# Designing a minibinder against dihydrofolate reductase

Target, dihydrofolate reductase: MAKVIAGATVSLDGYCQDANGSSAALYADFEELTGSGYMQRVADETGAVLMGRRTFDGAEDPDDYADSYEFQAPIFVVTHRPPTVEPKRNERLWITFVPDVEDAVRQAVAAAGDRGVTFVGGADLFRQLLAGGLVDELAVDVMPVLLGGGVRLFDDGTAATLEKISVEEVGVRTCLRYRVVPATT

Starting binder: SEEHKKVVEELREELKEAFGKKDKKKIIEITKSYGKKAKEAGMSFKEALKQLARVLWENLKKIMEEEPNHEHWIRFFRYLILEFIKSGN

Folding the sequences together gives this model.
Amino acid sequence: MAKVIAGATVSLDGYCQDANGSSAALYADFEELTGSGYMQRVADETGAVLMGRRTFDGAEDPDDYADSYEFQAPIFVVTHRPPTVEPKRNERLWITFVPDVEDAVRQAVAAAGDRGVTFVGGADLFRQLLAGGLVDELAVDVMPVLLGGGVRLFDDGTAATLEKISVEEVGVRTCLRYRVVPATT
Amino acid sequence: SEEHKKVVEELREELKEAFGKKDKKKIIEITKSYGKKAKEAGMSFKEALKQLARVLWENLKKIMEEEPNHEHWIRFFRYLILEFIKSGN
Repeated sequence: MAKVIAGATVSLDGYCQDANGSSAALYADFEELTGSGYMQRVADETGAVLMGRRTFDGAEDPDDYADSYEFQAPIFVVTHRPPTVEPKRNERLWITFVPDVEDAVRQAVAAAGDRGVTFVGGADLFRQLLAGGLVDELAVDVMPVLLGGGVRLFDDGTAATLEKISVEEVGVRTCLRYRVVPATT
Repeated sequence: SEEHKKVVEELREELKEAFGKKDKKKIIEITKSYGKKAKEAGMSFKEALKQLARVLWENLKKIMEEEPNHEHWIRFFRYLILEFIKSGN
């Protein structure tokens, strides 16, 4: 059964954006990362994508998902208010709007087949998924920078016990993989 | 070589203009055209990818500083790299 994997890139002190709202310091290794095979592995492991409405709305033109999104796989967007115009689709990527979080996860898991469901944001949906026991793994890349402020990856209301799966060095990144331990009975 | 440098500088100039207009279709066309020109100029695939990544970073850094909610741009830049790698195989 496909796993739901929440991924993120953060500073050592836990921020995903600096105080100015920039992620640039967290992607300064862009050139080195392209030569590593890491991007290919993440894309190849992704059988479906799960996101909240605000993350979906970050694209100026929703047709861009079909044309040029990193994960060419089915996308499930959690929302009670789907857009009035259906976004473009292709043979690999179509976008389904689902109001119920558990139903969205179920559909994404089914679509992913023998690969994973990659959760790409945002924070509110992440909290709901974690509280509902719907996040199987965290995949966190730590960049060697202290941002000293900004937007935290994990905020108040995100608590869980984690079990280490792996640690991998990819250039300057420390790539952490954790299993999310189900909440105590 | 001077021919390699010319191909890379053309890429930089074309991408700067296309990113300024946020023209994703044109950016994709430029990246594909660059791949053909780099190969014709005798650049190795590894060097061509390295230079593409450098030029893309120059633009991505700027976008991250200017655009709030820029996650989709990060995904677009990664798409460009992944497609370039696929075409080089």

Every structure and every effect on binding described here comes from computation rather than experiment.

## Helices 3 and 4 along the target surface

Q: Step 1 changes the binder with F77L and G88N. F77 rests against target F30, and G88 has no steady contact. What happens?

A: Predicted binding is about the same, and the starting binder remains the working design. L77 still meets target F30 and N88 stays free, so leucine may be enough for this hydrophobic contact.

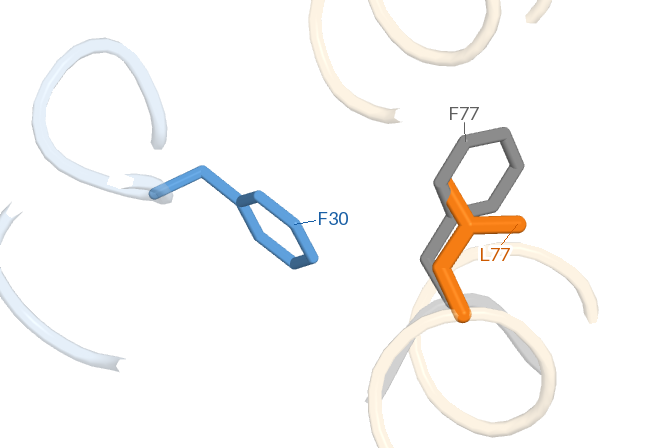
F77L beside target F30, with the old side chain gray, the new one orange and the target blue. Dashes in these pictures mark polar contacts in a single prediction; a bond that most other predictions lack is treated as absent in the text.

Q: Binder A53 touches target F30, E31 and T34, while I81 touches target F30, T34 and M39. How do A53L and I81V fare in step 2?

A: The modelled interface deteriorates, and both are dropped. Each loses target F30, and V81 also loses M39. Valine may be too short, or leucine too bulky.

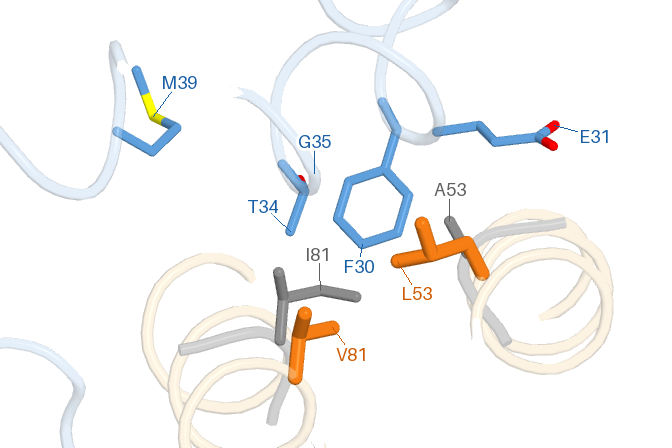
A53L and I81V with target F30, E31, T34 and M39.

Q: Step 3 tries A53V at that same site, plus E71H, where the glutamate grazes target T55, Y69 and V120. What follows?

A: The pair is expected to hurt and is discarded. V53 keeps alanine's partners and H71 only brushes target V120, but binder F77 loses target F30. Position 53 may have little spare room, though neither test isolates it.

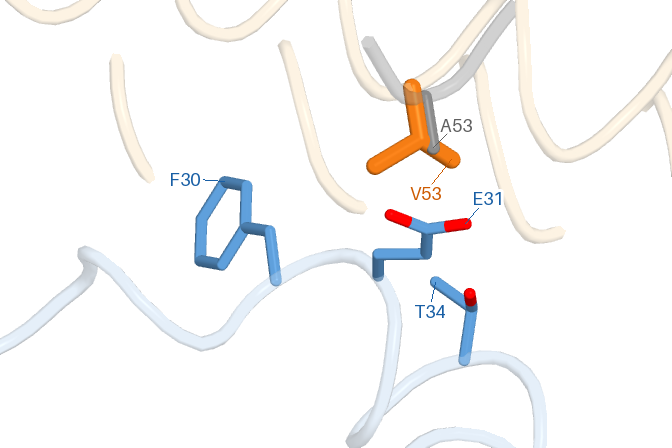
A53V with target F30, E31 and T34.

Q: Binder I74 lies against target Y27, and F76 against target S68. What do I74K and F76I do in step 4?

A: The prediction hardly moves, so neither is kept. K74 touches target Y27 and F30 and hydrogen-bonds to S23, while I76 nearly lets go of target S68. Gains and losses may cancel.

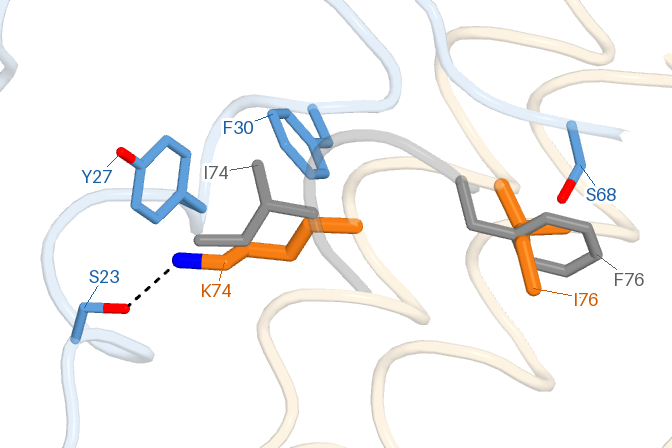
I74K and F76I with target S23, Y27, F30 and S68.

Q: Step 5 makes R75Y and I85L. R75 touches target Y69, E70 and F71, forming a salt bridge with E70, and I85 meets target Q40. What is the effect?

A: Modelled binding stays level, and the working design stands. Y75 retains target Y69 and E70, L85 retains Q40, and binder L82 gains target A43. The salt bridge appears replaceable.

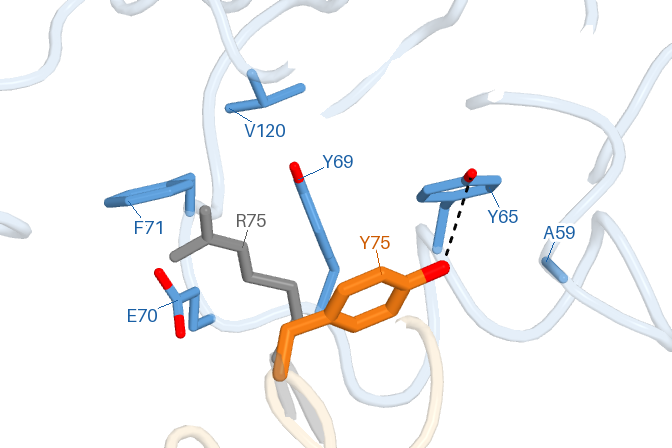
R75Y with target Y69, E70 and F71.

## Helix 4 and outlying positions

Q: Step 6 combines E71D, R78F and S87E. E71 only grazes the target and S87 has no steady partner. R78 touches target M39, forms a salt bridge with E70 and sits near the like-charged R173. How does it go?

A: The binder is predicted to bind more tightly and becomes the working design. F78 touches target Y27, F30, M39 and E70, while D71 and E87 make no steady contact. Filling a largely hydrophobic patch and removing a repulsion plausibly outweigh the lost salt bridge, although the changes are not separated.

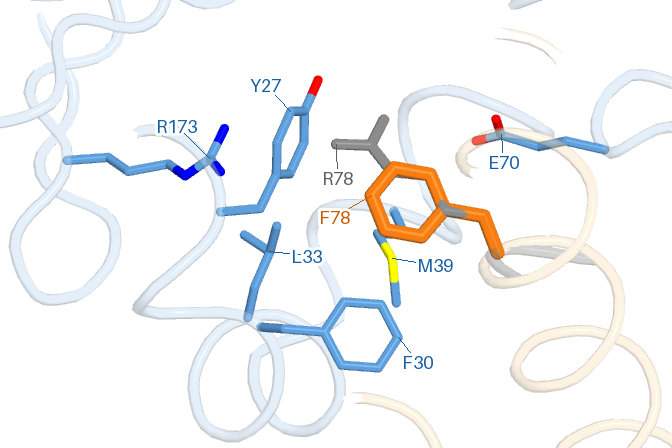
R78F with target Y27, F30, M39, E70 and R173.

Q: Binder K24 forms a salt bridge with target D64, F76 touches target S68, and I81 touches target F30, T34 and M39. What comes of K24R, F76N and I81H in step 7?

A: The modelled interface deteriorates sharply, and none is kept. R24 preserves the salt bridge and N76 hydrogen-bonds to target S68, but H81 loses target M39. A polar ring in this greasy spot is a possible cause.

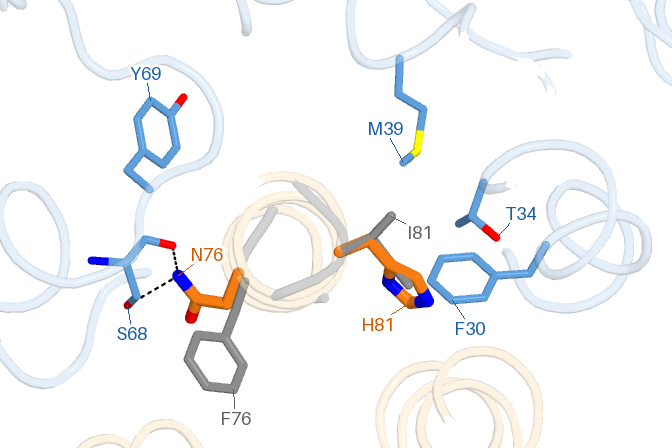
I81H and F76N with target F30, T34, M39 and S68.

Q: Step 8 makes K16R in helix 1 and G88N at the end of helix 4. Neither old residue steadily touches the target. What results?

A: Together they are expected to help, and both join the working design. The new residues make no steady contact either, although binder F78 now reaches target L33. Direct contacts at the changed positions do not explain the gain.

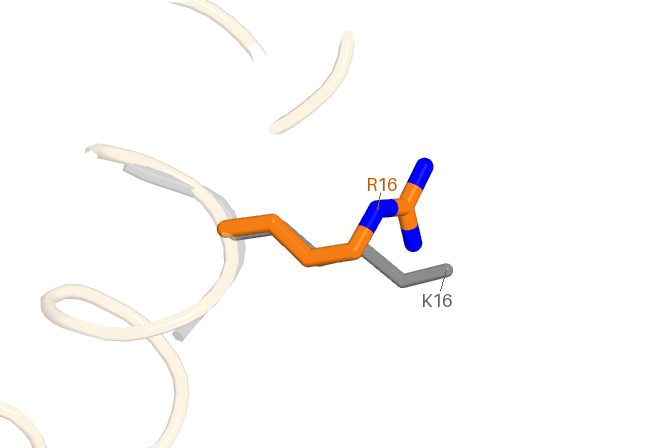
K16R, with no target residue close enough to draw.

Q: Step 9 reverses one change with R16K and adds N59M, again at positions without steady contact. What happens?

A: The design is predicted to bind much more weakly and is set aside. K16 and M59 stay clear of the target, yet binder A53 loses target T34, and binder M64 loses target S23 and Y27. The effect seems indirect, perhaps through a shift in helix 3.

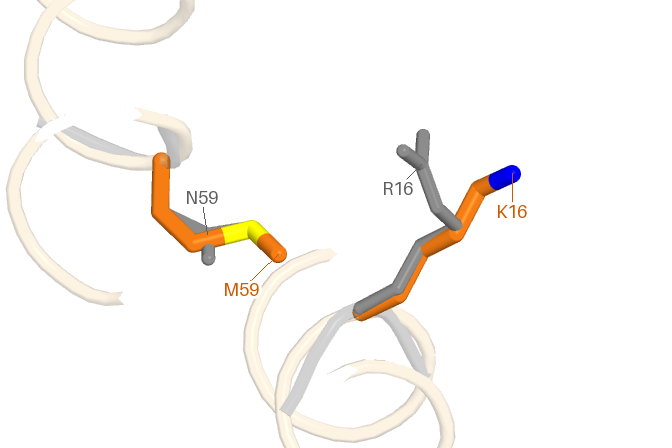
R16K and N59M, with the old binder laid onto the new pose and no target residue close enough to draw.

Q: Binder H72 touches target G58, A59 and Y65, and L82 touches target M39 and Q40. How do H72I and L82I do in step 10?

A: They are predicted to impair binding and are dropped. I72 adds target Y69, I82 trades target Q40 for E70, and binder F78 loses target L33. These branched side chains may seat helix 4 less well.

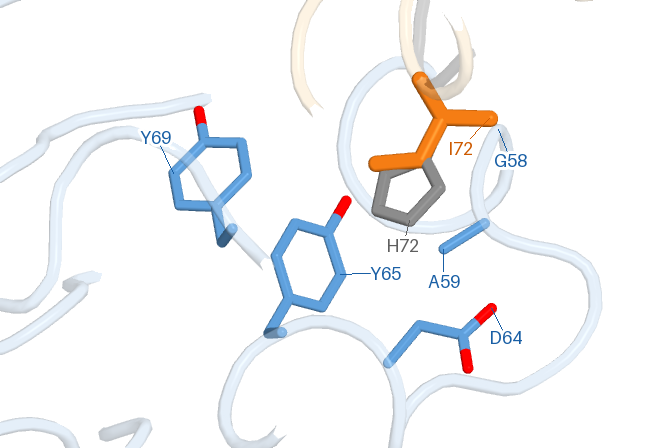
H72I with target G58, A59, Y65 and Y69.

## The middle of helix 4 and the loop before it

Q: Step 11 makes I74V and F78L. I74 touches target Y27, and F78 spans target Y27, F30, L33, M39 and E70. What is the result?

A: Predicted binding weakens greatly, so the working design stays. V74 holds target Y27, but L78 keeps only M39 and E70. Leucine probably cannot cover what the ring does.

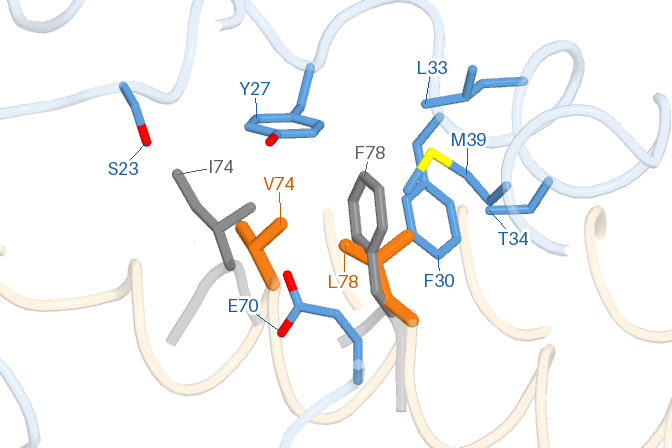
F78L and I74V with target Y27, F30, L33, M39 and E70.

Q: Step 12 joins F78L to K50L and I81L. In the starting binder and since, K50 meets target E31, and I81 meets target F30, T34 and M39. How does this combination fare?

A: It is expected to hurt badly and is rejected. L50 keeps target E31, and L78 touches only target Y27 and E70. Binder L56, L60 and both new helix 4 leucines lose target F30, which may account for the drop.

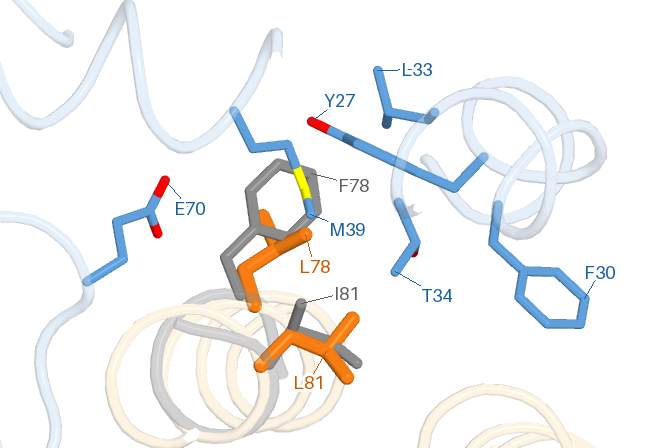
F78L and I81L with target Y27, F30, T34, M39 and E70.

Q: Binder H70 touches target S22 and hydrogen-bonds to S23. Y79 lies against target S68 and Y69 and hydrogen-bonds to the D67 backbone. What do H70S and Y79W do in step 13?

A: The modelled interface deteriorates, and neither is carried forward. S70 has no steady contact, while W79 adds target E70 but lacks the backbone bond. The missing hydrogen bonds are a likely cost.

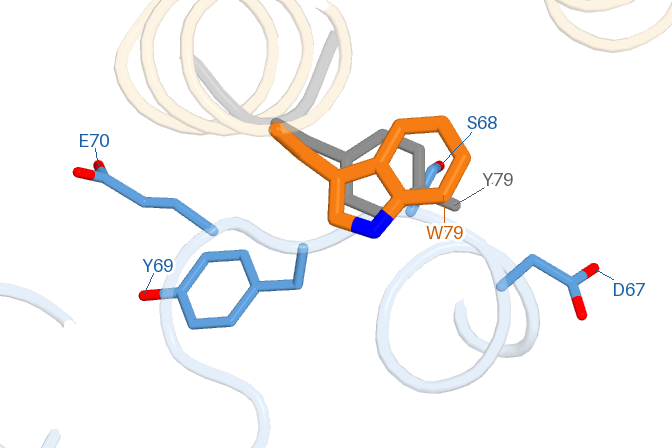
Y79W with target D67, S68, Y69 and E70.

Q: Step 14 replaces that histidine through H70I and adds F76Q, where the ring touches target S68. What follows?

A: The binder is predicted to bind more weakly, so both are discarded. Q76 keeps target S68, but I70 touches only target A24. Both replacements of binder H70 lose the bonds to target S23, suggesting that they matter.

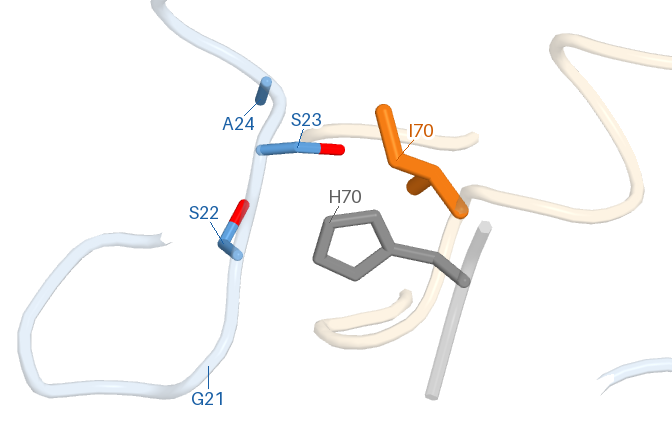
H70I with target S22, S23 and A24.

## Polar and hydrophobic contacts across the binding face

Q: Step 15 makes Y79E and L82F. Y79 touches target S68 and Y69 and bonds to the D67 backbone, while L82 meets target M39 and Q40. What is the effect?

A: The pair is predicted to impair binding severely and is dropped. E79 loses the backbone bond and brings negative charge to an acidic stretch. F82 adds target A43 and E70, but binder L56 and I81 lose target F30. Either charge or crowding could be responsible.

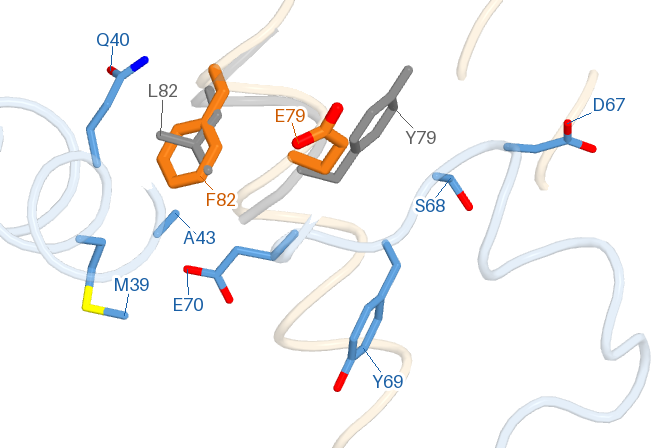
L82F and Y79E with target M39, Q40, A43, D67, S68 and Y69.

Q: Binder R54 forms a salt bridge with target E31, and F78 covers the patch around target F30. How do R54L and F78I fare in step 16?

A: Modelled binding weakens, leaving the working design as it is. L54 touches target E31 without a polar bond, and I78 keeps only target M39 and E70. Like leucine, isoleucine seems too small for the patch.

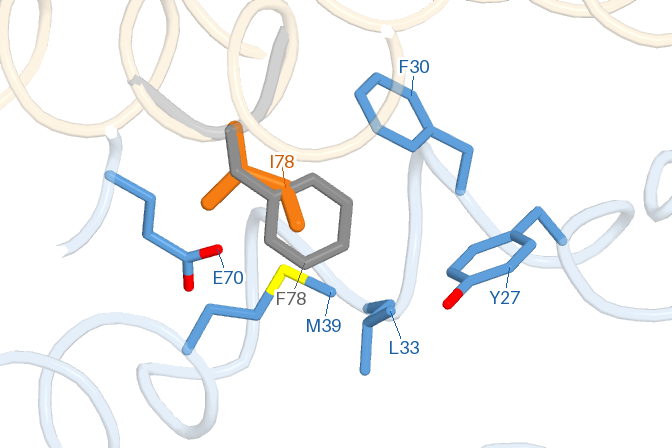
F78I with target Y27, F30, L33, M39 and E70.

Q: Step 17 combines I28H, L60I and F78E. I28 brushes target S68, L60 touches target F30, and F78 fills the same patch. What happens?

A: The modelled interface deteriorates markedly, and nothing is kept. H28 and I60 make no steady contact. E78 loses target Y27 and L33 and sits close to target E70, where like charges probably repel.

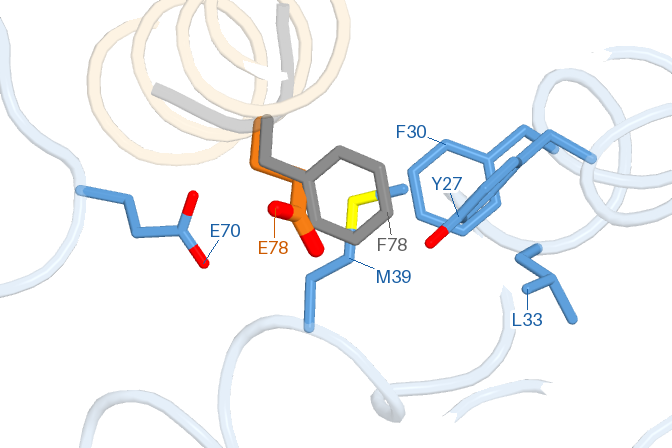
F78E with target Y27, F30, L33, M39 and E70.

Q: Step 18 makes R54H and E67I. R54 has its salt bridge with target E31, and binder E67 has no steady contact. What results?

A: They are predicted to improve binding, and both are kept. H54 touches and hydrogen-bonds to target E31, while I67 stays free. Binder W57 gains target E31, and R75 bonds to target Y27. A compact polar partner may suit E31, though E67I could also contribute.

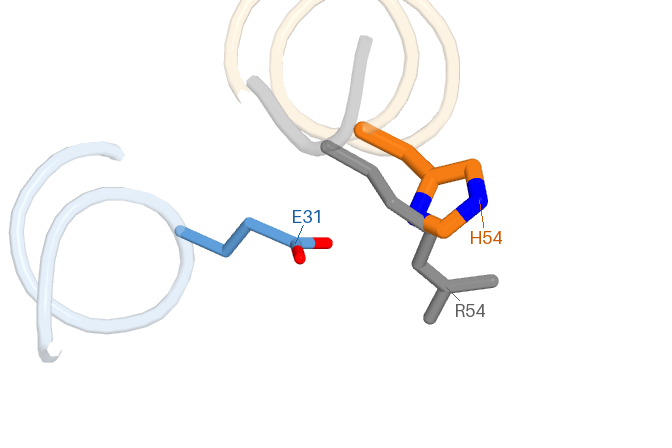
R54H with target E31.

## What this target wants

The best design overall carries K16R, R54H, E67I, E71D, R78F, S87E and G88N, and is predicted to bind far more tightly than the starting binder.

Final binder: SEEHKKVVEELREELREAFGKKDKKKIIEITKSYGKKAKEAGMSFKEALKQLAHVLWENLKKIMEEIPNHDHWIRFFFYLILEFIKENN

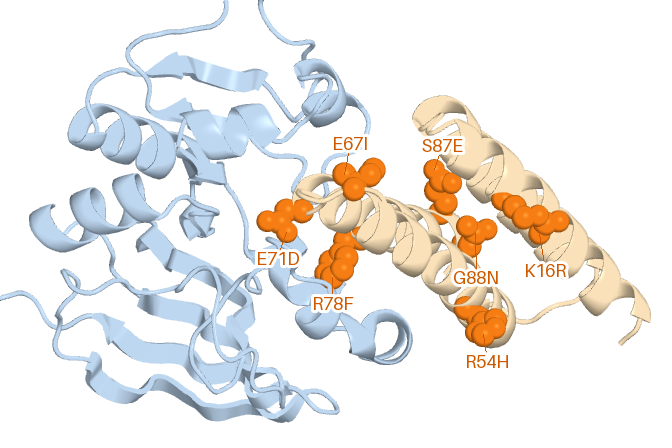
The final complex, with the target pale blue, the binder pale orange and the changed side chains as orange spheres.

The predictions favor hydrophobic cover for target Y27, F30, L33 and M39. Binder F78 spans this patch, supported by L56, W57, L60, F77 and I81. They favor an aromatic ring at binder position 78, isoleucine at 81 and a small residue at 53.

Around that core, they favor polar partners: binder H54 for target E31, H70 for target S23, and Y79 for the target D67 backbone. Binder K24 and R75 pair with target D64 and E70, although the latter salt bridge appears dispensable.

The predictions argue against smaller aliphatic residues at binder position 78, acids at 78 or 79, histidine at 81, and losing H70. Because every step combines changes, each of these preferences remains an inference.